# Substitutions in a minibinder against a Wohlfahrtiimonas globin-sensor domain

The surface covered by this 65-residue minibinder was a mostly helical face of a globin-sensor domain-containing protein from Wohlfahrtiimonas, where leucines and alanines lay among polar and charged side chains. The binder met it with its first two helices and nearby loops. All structures and binding changes here were computed, not measured.

Target sequence: MINAEISKNVEKFVVFNEMSQFDMDKMHLISANLHEIIPRLSNDFYLDWQSHAGMYFPELSESMVKHLATAWLRNFFDCPNSTHEKYANTLWALGELQSQDRLAPVVMAAIIPFMQSAIEQFIQAKDHTIAYHVRLELATSLFKTLAMNENILYHCVAY

Starting binder: PKSAEELIEEIRKIADGLDPREALIFLDKAEVLVDLYPDDTPEARASKRALKRFIRRAQRRAARQ

Co-folded model of the target and the binder:
Amino acid sequence: MINAEISKNVEKFVVFNEMSQFDMDKMHLISANLHEIIPRLSNDFYLDWQSHAGMYFPELSESMVKHLATAWLRNFFDCPNSTHEKYANTLWALGELQSQDRLAPVVMAAIIPFMQSAIEQFIQAKDHTIAYHVRLELATSLFKTLAMNENILYHCVAY
Amino acid sequence: PKSAEELIEEIRKIADGLDPREALIFLDKAEVLVDLYPDDTPEARASKRALKRFIRRAQRRAARQ
């Protein structure tokens, strides 16, 4: 445990988002199949970023935006911590690191609604090999994880 | 904002609580974030270098386990 203040905030976000080991197991299962999907999501995010925000942040190149998105996506999917508390602690530490840069938080804040849309599209995908009810179950864990990422981002940026 | 020493201590505490494989995953992501830090002043460069040096040492330590 890092310190008392961080532990209280981590516990608060875990409880608020109803995160459990079941959710971490679902995230781990999804991550086994995402090595090819992360580059696609990073590219899709960049295109979305370019259309909405790119003109306001010319100092952020295509490669920088894709690199930040890839790092975020790897942390989101590919952190096989055995407990949700360990995952939340790693998110806290990474949030602290990204808040030291002026521009990284802006890109990270844009990823949240992008991922909300991506998860919705995953649920509604036609001809998907994963059954609809299974996709709904996975999406619940994805949305909880996304919400915890957003809570930590807000907290780290605000302080 | 936190100093490099404060960030190093935070990273160390997290990595020490993870098994070697989990620690490597965490440290790799931390390195990507630190690589993006500005280094346009001597102070910023020194802080970034100290963080990167620490992360690489921790990665080597975890990889040996």

Each step made substitutions in the reference, meaning the best binder so far, and was compared with it. Substitutions were carried forward only where stated.

## 1. P1S and V34M

Predicted binding with P1S and V34M worsened. The binder's N-terminal P1 had only grazed target Q100, as V34 in helix 2 had grazed target L97. The variant could not be placed reliably, and such marginal contacts did not explain the loss.

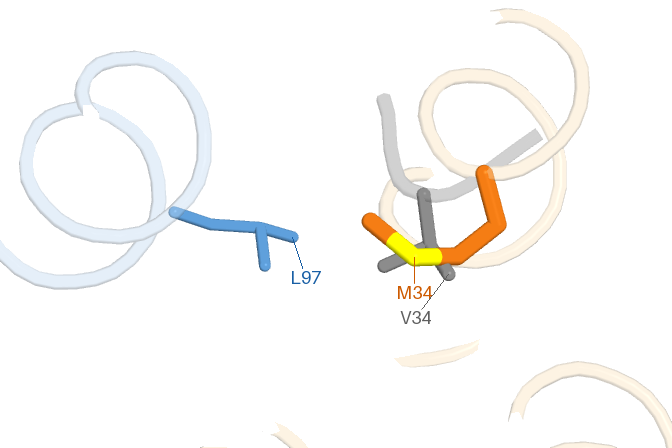
V34M beside target L97, with the old side chain gray, the new one orange and the target residue blue. These views use one predicted model apiece and draw its polar contacts as dashes; the description keeps to bonds found in a majority of the models.

## 2. I14Q

For I14Q, the prediction was reduced binding. I14 in helix 1 had rested against target I2, N89 and T90. No dependable pose emerged, but glutamine's long polar side chain may have been a poor fit for that packed site.

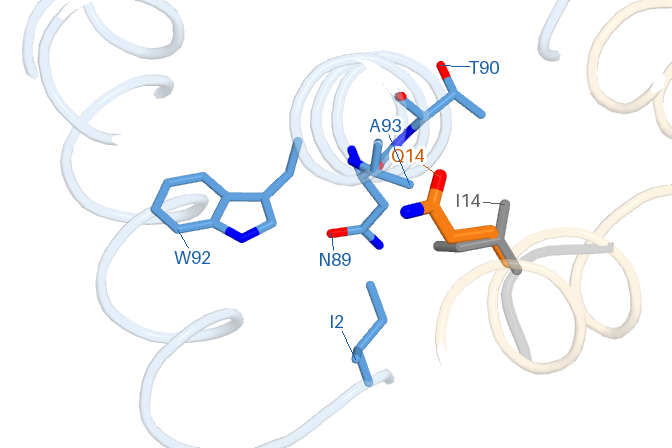
I14Q, overlaid on the reference pose, with target I2, N89, T90, W92 and A93.

## 3. Y37E

Y37E weakened predicted binding. This loop tyrosine had hydrogen-bonded to the backbone of target L97 and packed against L97 and Q100. The variant's placement was uncertain, though glutamate would lack both the ring and the hydroxyl donor.

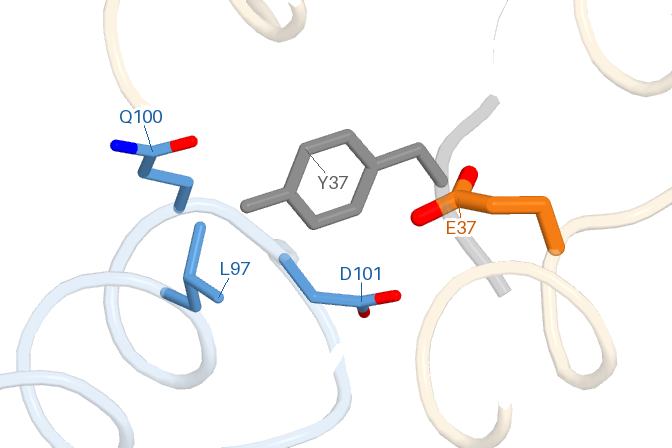
Y37E with target L97, Q100 and D101.

## 4. L18K and L33Q

In the presence of L18K and L33Q, modelled binding appeared diminished. Loop residue L18 had touched target K86, while L33 in helix 2 had met target L94, L97 and Q98. Charge repulsion and burial of a polar amide were both plausible costs, but no reliable structure was available to check either.

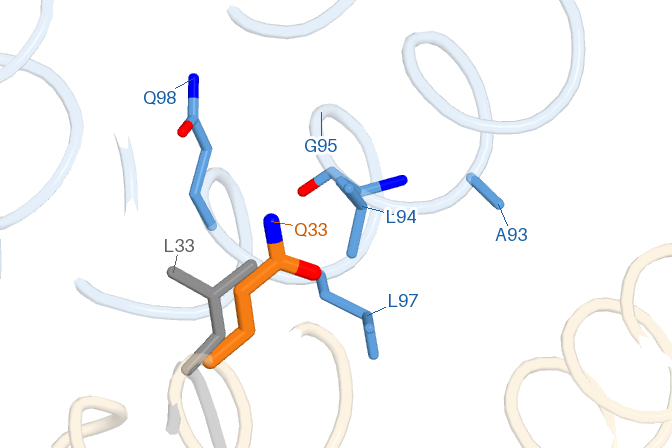
L33Q, superimposed on the reference pose, with target A93, L94, G95, L97 and Q98.

## 5. L7A and V34R

Once L7A and V34R were introduced, the predicted interaction weakened, leaving no convincing pose. Alanine probably gave up the packing of helix 1's L7 against target L97 and Q100. Arginine may also have brought an unwelcome charge near that same target leucine.

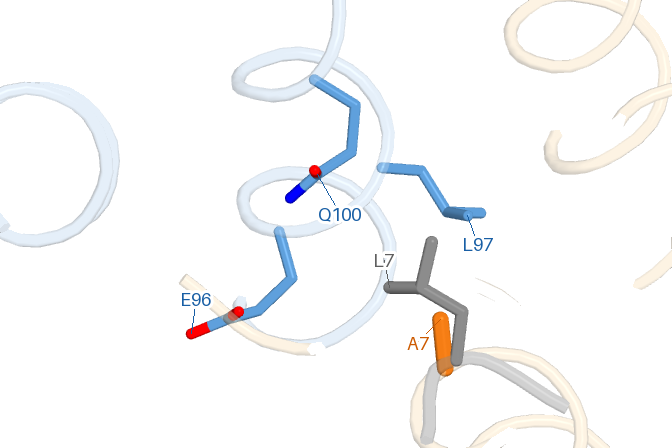
L7A, laid onto the reference pose, with target E96, L97 and Q100.

## 6. K29H

Predicted binding with K29H improved greatly, and this variant became the reference. K29 in helix 2 had lain against target R74 and L94. Histidine kept L94 and exchanged R74 for target A71 and W72, while binder E22 gained a hydrogen bond to the backbone of target N81. A compact, largely neutral ring probably filled this site better, and it removed a positive charge from beside an arginine.

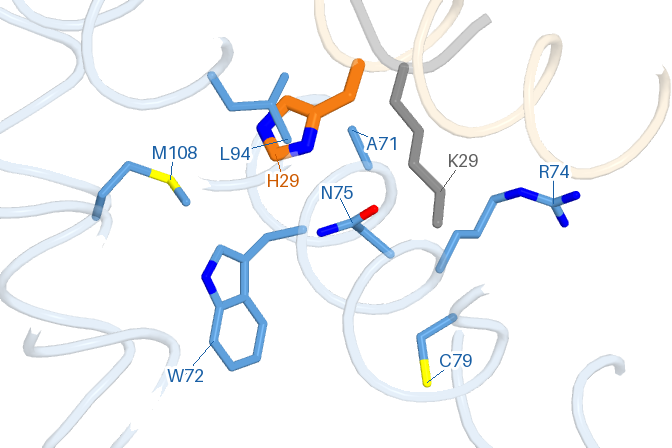
K29H among target A71, W72, R74, N75, C79, L94 and M108.

## 7. I11L

The predicted call on I11L was essentially no change. Both isomers packed from helix 1 onto target L97, suggesting that this contact tolerated either branching pattern. Binder I14 picked up target I2 without evident benefit.

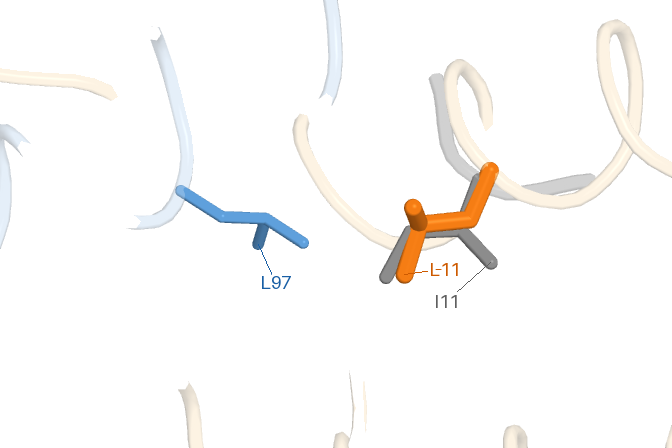
I11L next to target L97.

## 8. R21K

R21K had little effect on computed binding. R21 in helix 2 had formed a salt bridge with target D78, whereas lysine found no lasting partner. That bridge apparently contributed little, as is common when water competes for charged groups.

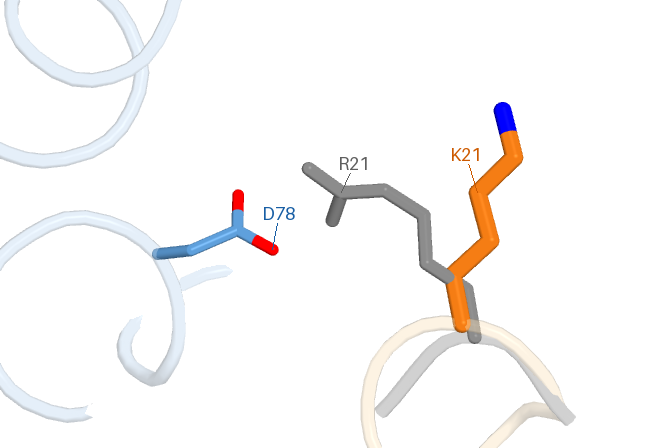
R21K with target D78.

## 9. V32A and L33I

With V32A and L33I present, predicted binding appeared enhanced, and both were carried forward. In helix 2, the smaller A32 still met target H67 and L68, and I33 added target L97 to the L94 and Q98 contacts that leucine had made in the reference.

Nearby, binder D28 gained a hydrogen bond to target H67, and binder L36 moved from target L68 to L60 and L103. Binder K2 stopped packing against target E96. The helix may have seated more favorably, though neither substitution could be credited alone.

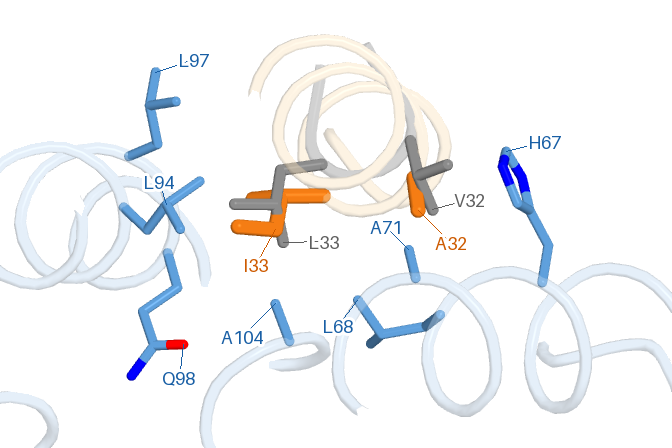
L33I and V32A with target H67, L68, A71, L94, L97, Q98 and A104.

## 10. L7V and F26N

Once L7V and F26N went in, the modelled interaction weakened sharply, with no trustworthy pose. F26 in helix 2 had covered target T90, A93 and L94, a patch that a small polar asparagine would struggle to bury. Shortening binder L7 may also have cost packing against target L97 and Q100.

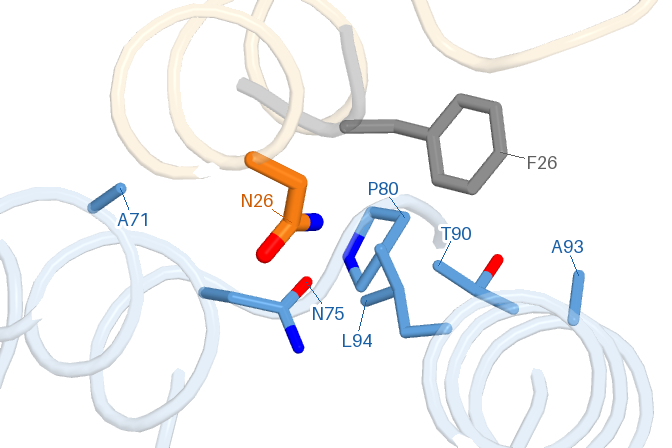
F26N, overlaid on the reference pose, with target A71, N75, P80, T90, A93 and L94.

## 11. E22A and I25L

Predicted binding with E22A and I25L held. In helix 2, alanine gave up E22's packing against target P80 and N81 and its hydrogen bond to the N81 backbone. L25 retained target R74 and D78, and met N75 through a hydrogen bond from its own backbone in place of packing. The effects were either small or offsetting.

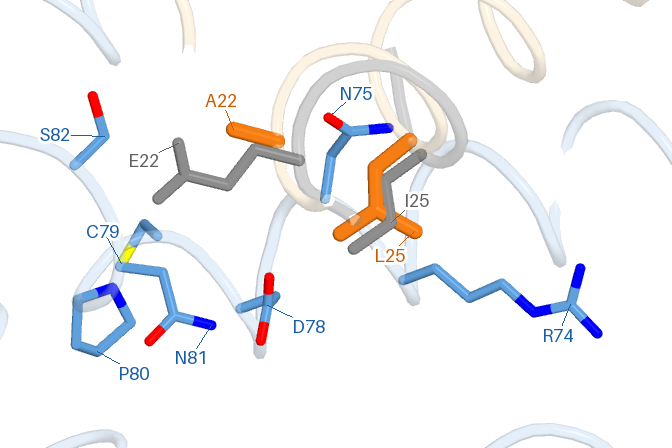
I25L and E22A with target R74, N75, D78, C79, P80, N81 and S82.

## 12. F26I and A32L

For F26I and A32L, the prediction was much weaker binding. I26 kept target T90 and L94 but lost A93, while L32 met the same target H67 and L68 as alanine had. Binder D28 lost its bond to target H67 and binder I33 lost target L94, although binder K2 regained packing on target E96. Removing the ring, adding bulk at position 32, or both may have unsettled helix 2.

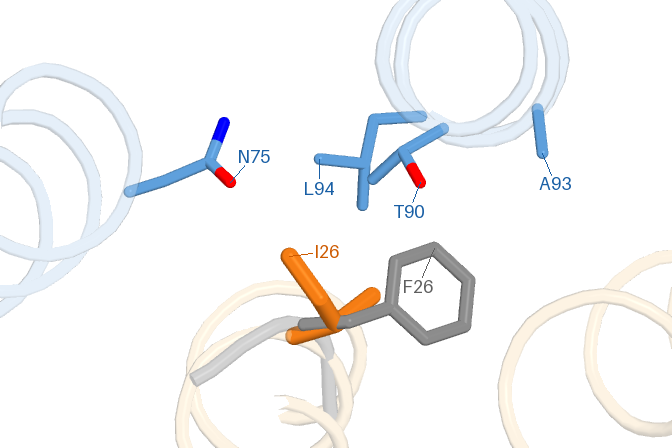
F26I with target N75, T90, A93 and L94.

## 13. K2L and E22F

K2L and E22F left predicted binding about the same. In the N-terminal loop, L2 lost the salt bridge to target E96 but kept its backbone hydrogen bond to target Q100. F22 traded glutamate's hydrogen bond for packing across target D78, C79, N81 and S82, and binder I25 also reached C79. The broader contact brought no net advantage.

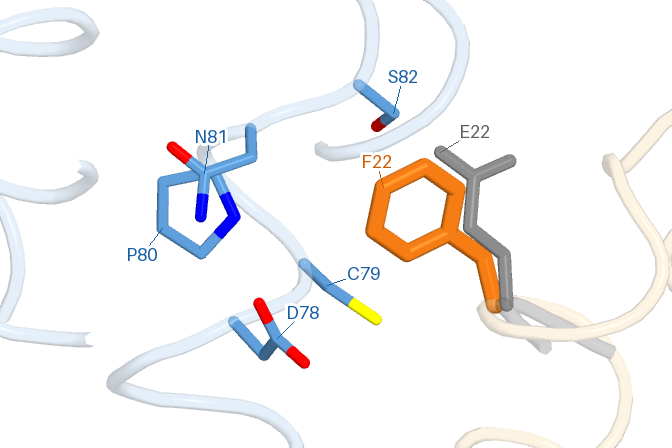
E22F with target D78, C79, P80, N81 and S82.

## 14. A30M

In the presence of A30M, computed binding appeared greatly diminished. A30 in helix 2 had only skimmed target L94 and L97. Methionine packed against both, but binder I33 lost target L94 and binder I14 lost target N89. The longer side chain probably acted as a wedge where alanine had allowed a close approach.

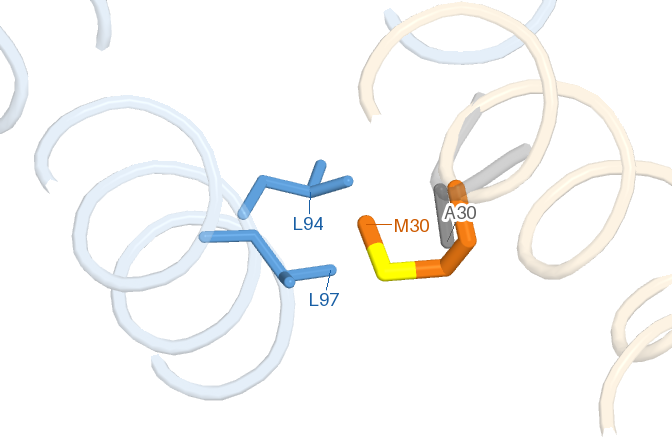
A30M beside target L94 and L97.

## 15. D28L

Once D28L was introduced, the predicted interaction weakened. D28 in helix 2 had made a hydrogen bond to target H67 and a salt bridge to target R74. Leucine could make neither and merely brushed target A71. Binder A32 also lost H67, and a new bond from binder E22 to the target S82 backbone apparently did not compensate.

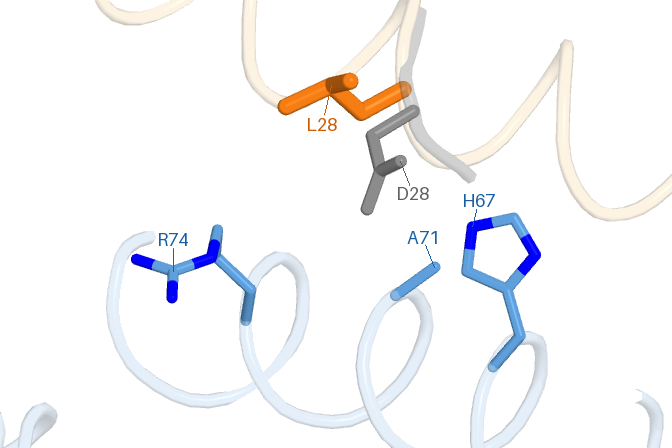
D28L with target H67, A71 and R74.

## 16. E10I and I14T

Predicted binding with E10I and I14T improved, making this the reference. In helix 1, E10 had held a negative charge near target E96, whereas I10 packed against target A93 and E96. T14 kept isoleucine's contact with target A93 but lost N89, and binder Y37 stopped packing on target L97. Replacing repulsion with packing was a plausible explanation, although the two substitutions were not tested separately.

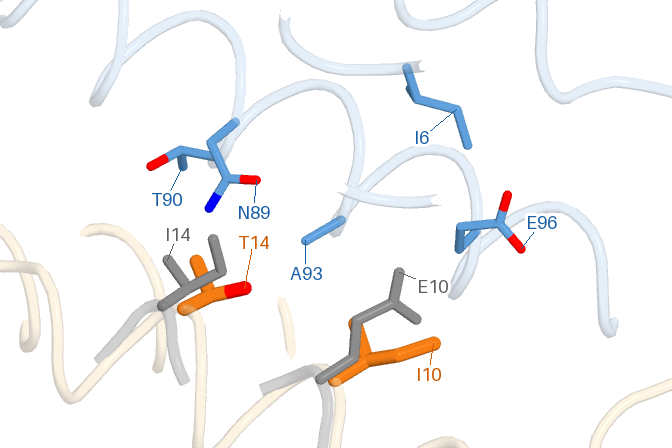
I14T and E10I with target I6, N89, T90, A93 and E96.

## 17. A32L and L36F

The predicted call on A32L and L36F was reduced binding. L32 kept target H67 and L68, and F36, late in helix 2, added target L68 and V107 to L60, M64, L103 and A104. Binder Y37 regained packing on target L97, and binder E22 shifted from target D78 and K86 to the S82 backbone.

As in step 12, binder D28 lost its bond to target H67. That recurrence suggested crowding by L32, without proving it.

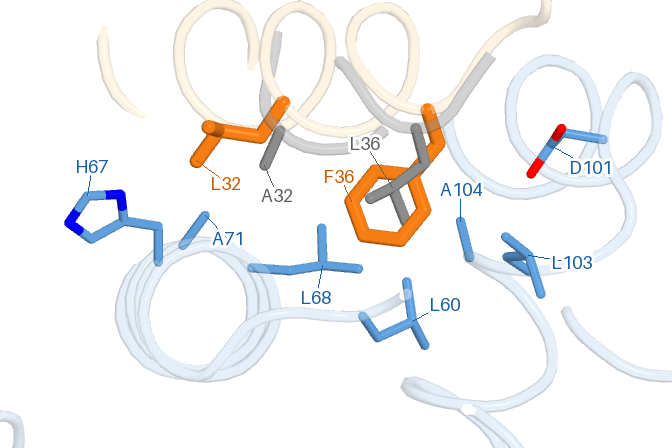
L36F and A32L with target L60, H67, L68, A71, D101, L103 and A104.

## 18. L36M and E43D

L36M and E43D had no appreciable effect on modelled binding. Flexible M36 reached the same target residues as phenylalanine had, including L68 and V107, so leucine perhaps already covered enough of this hydrophobic patch. Position 43 in helix 3 made no persistent target contact with either acid.

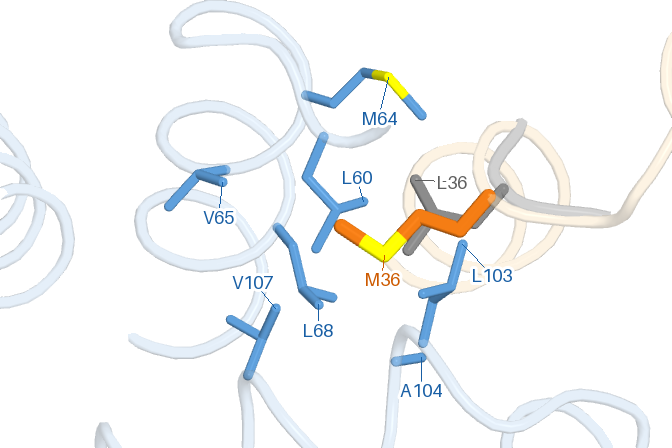
L36M with target L60, M64, V65, L68, L103, A104 and V107.

## 19. D35T

With D35T present, predicted binding appeared unaffected. D35 in helix 2 had scarcely reached target M64 and H67. Threonine packed against M64, and binder R21 gained a hydrogen bond to the target N81 backbone, but these additions seemed too peripheral to matter.

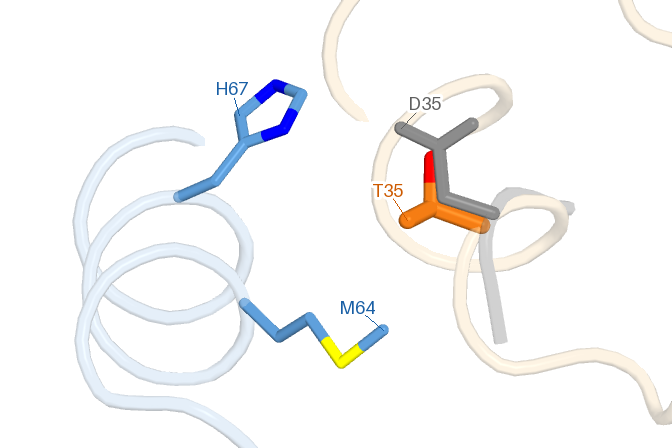
D35T with target M64 and H67.

## The final design and what the target favored

The best design was the reference from step 16, carrying E10I, I14T, K29H, V32A and L33I. Its predicted binding was far better than the starting binder's, and its interface was modelled with confidence.

Final binder: PKSAEELIEIIRKTADGLDPREALIFLDHAEAIVDLYPDDTPEARASKRALKRFIRRAQRRAARQ

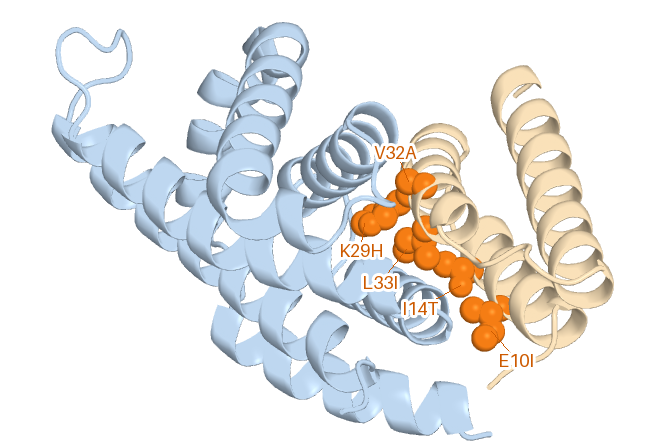
The final complex, with the target pale blue, the binder pale orange and side chains that differ from the start as orange spheres.

The predictions favored a hydrophobic core over target A93, L94 and L97, supplied by the binder's aromatic F26 and aliphatic L7, I11 and I33. Around it, they favored histidine at binder position 29 against target A71 and W72, aspartate at 28 for target H67 and R74, and tyrosine at 37 for the target L97 backbone. Paired substitutions also pointed to a nonpolar residue at binder position 10 and a small one at 32, with leucine or methionine acceptable at 36. Binder positions 2, 21, 22 and 35 tolerated the changes tried.

The predictions argued against bulk at binder position 30, glutamine at 14, leucine at 28 and glutamate at 37. Less directly, they discouraged polar residues at binder positions 26 and 33, and like charges facing target R74 or E96. Extra contacts were not enough on their own, particularly when they came at the cost of those already made by helix 2.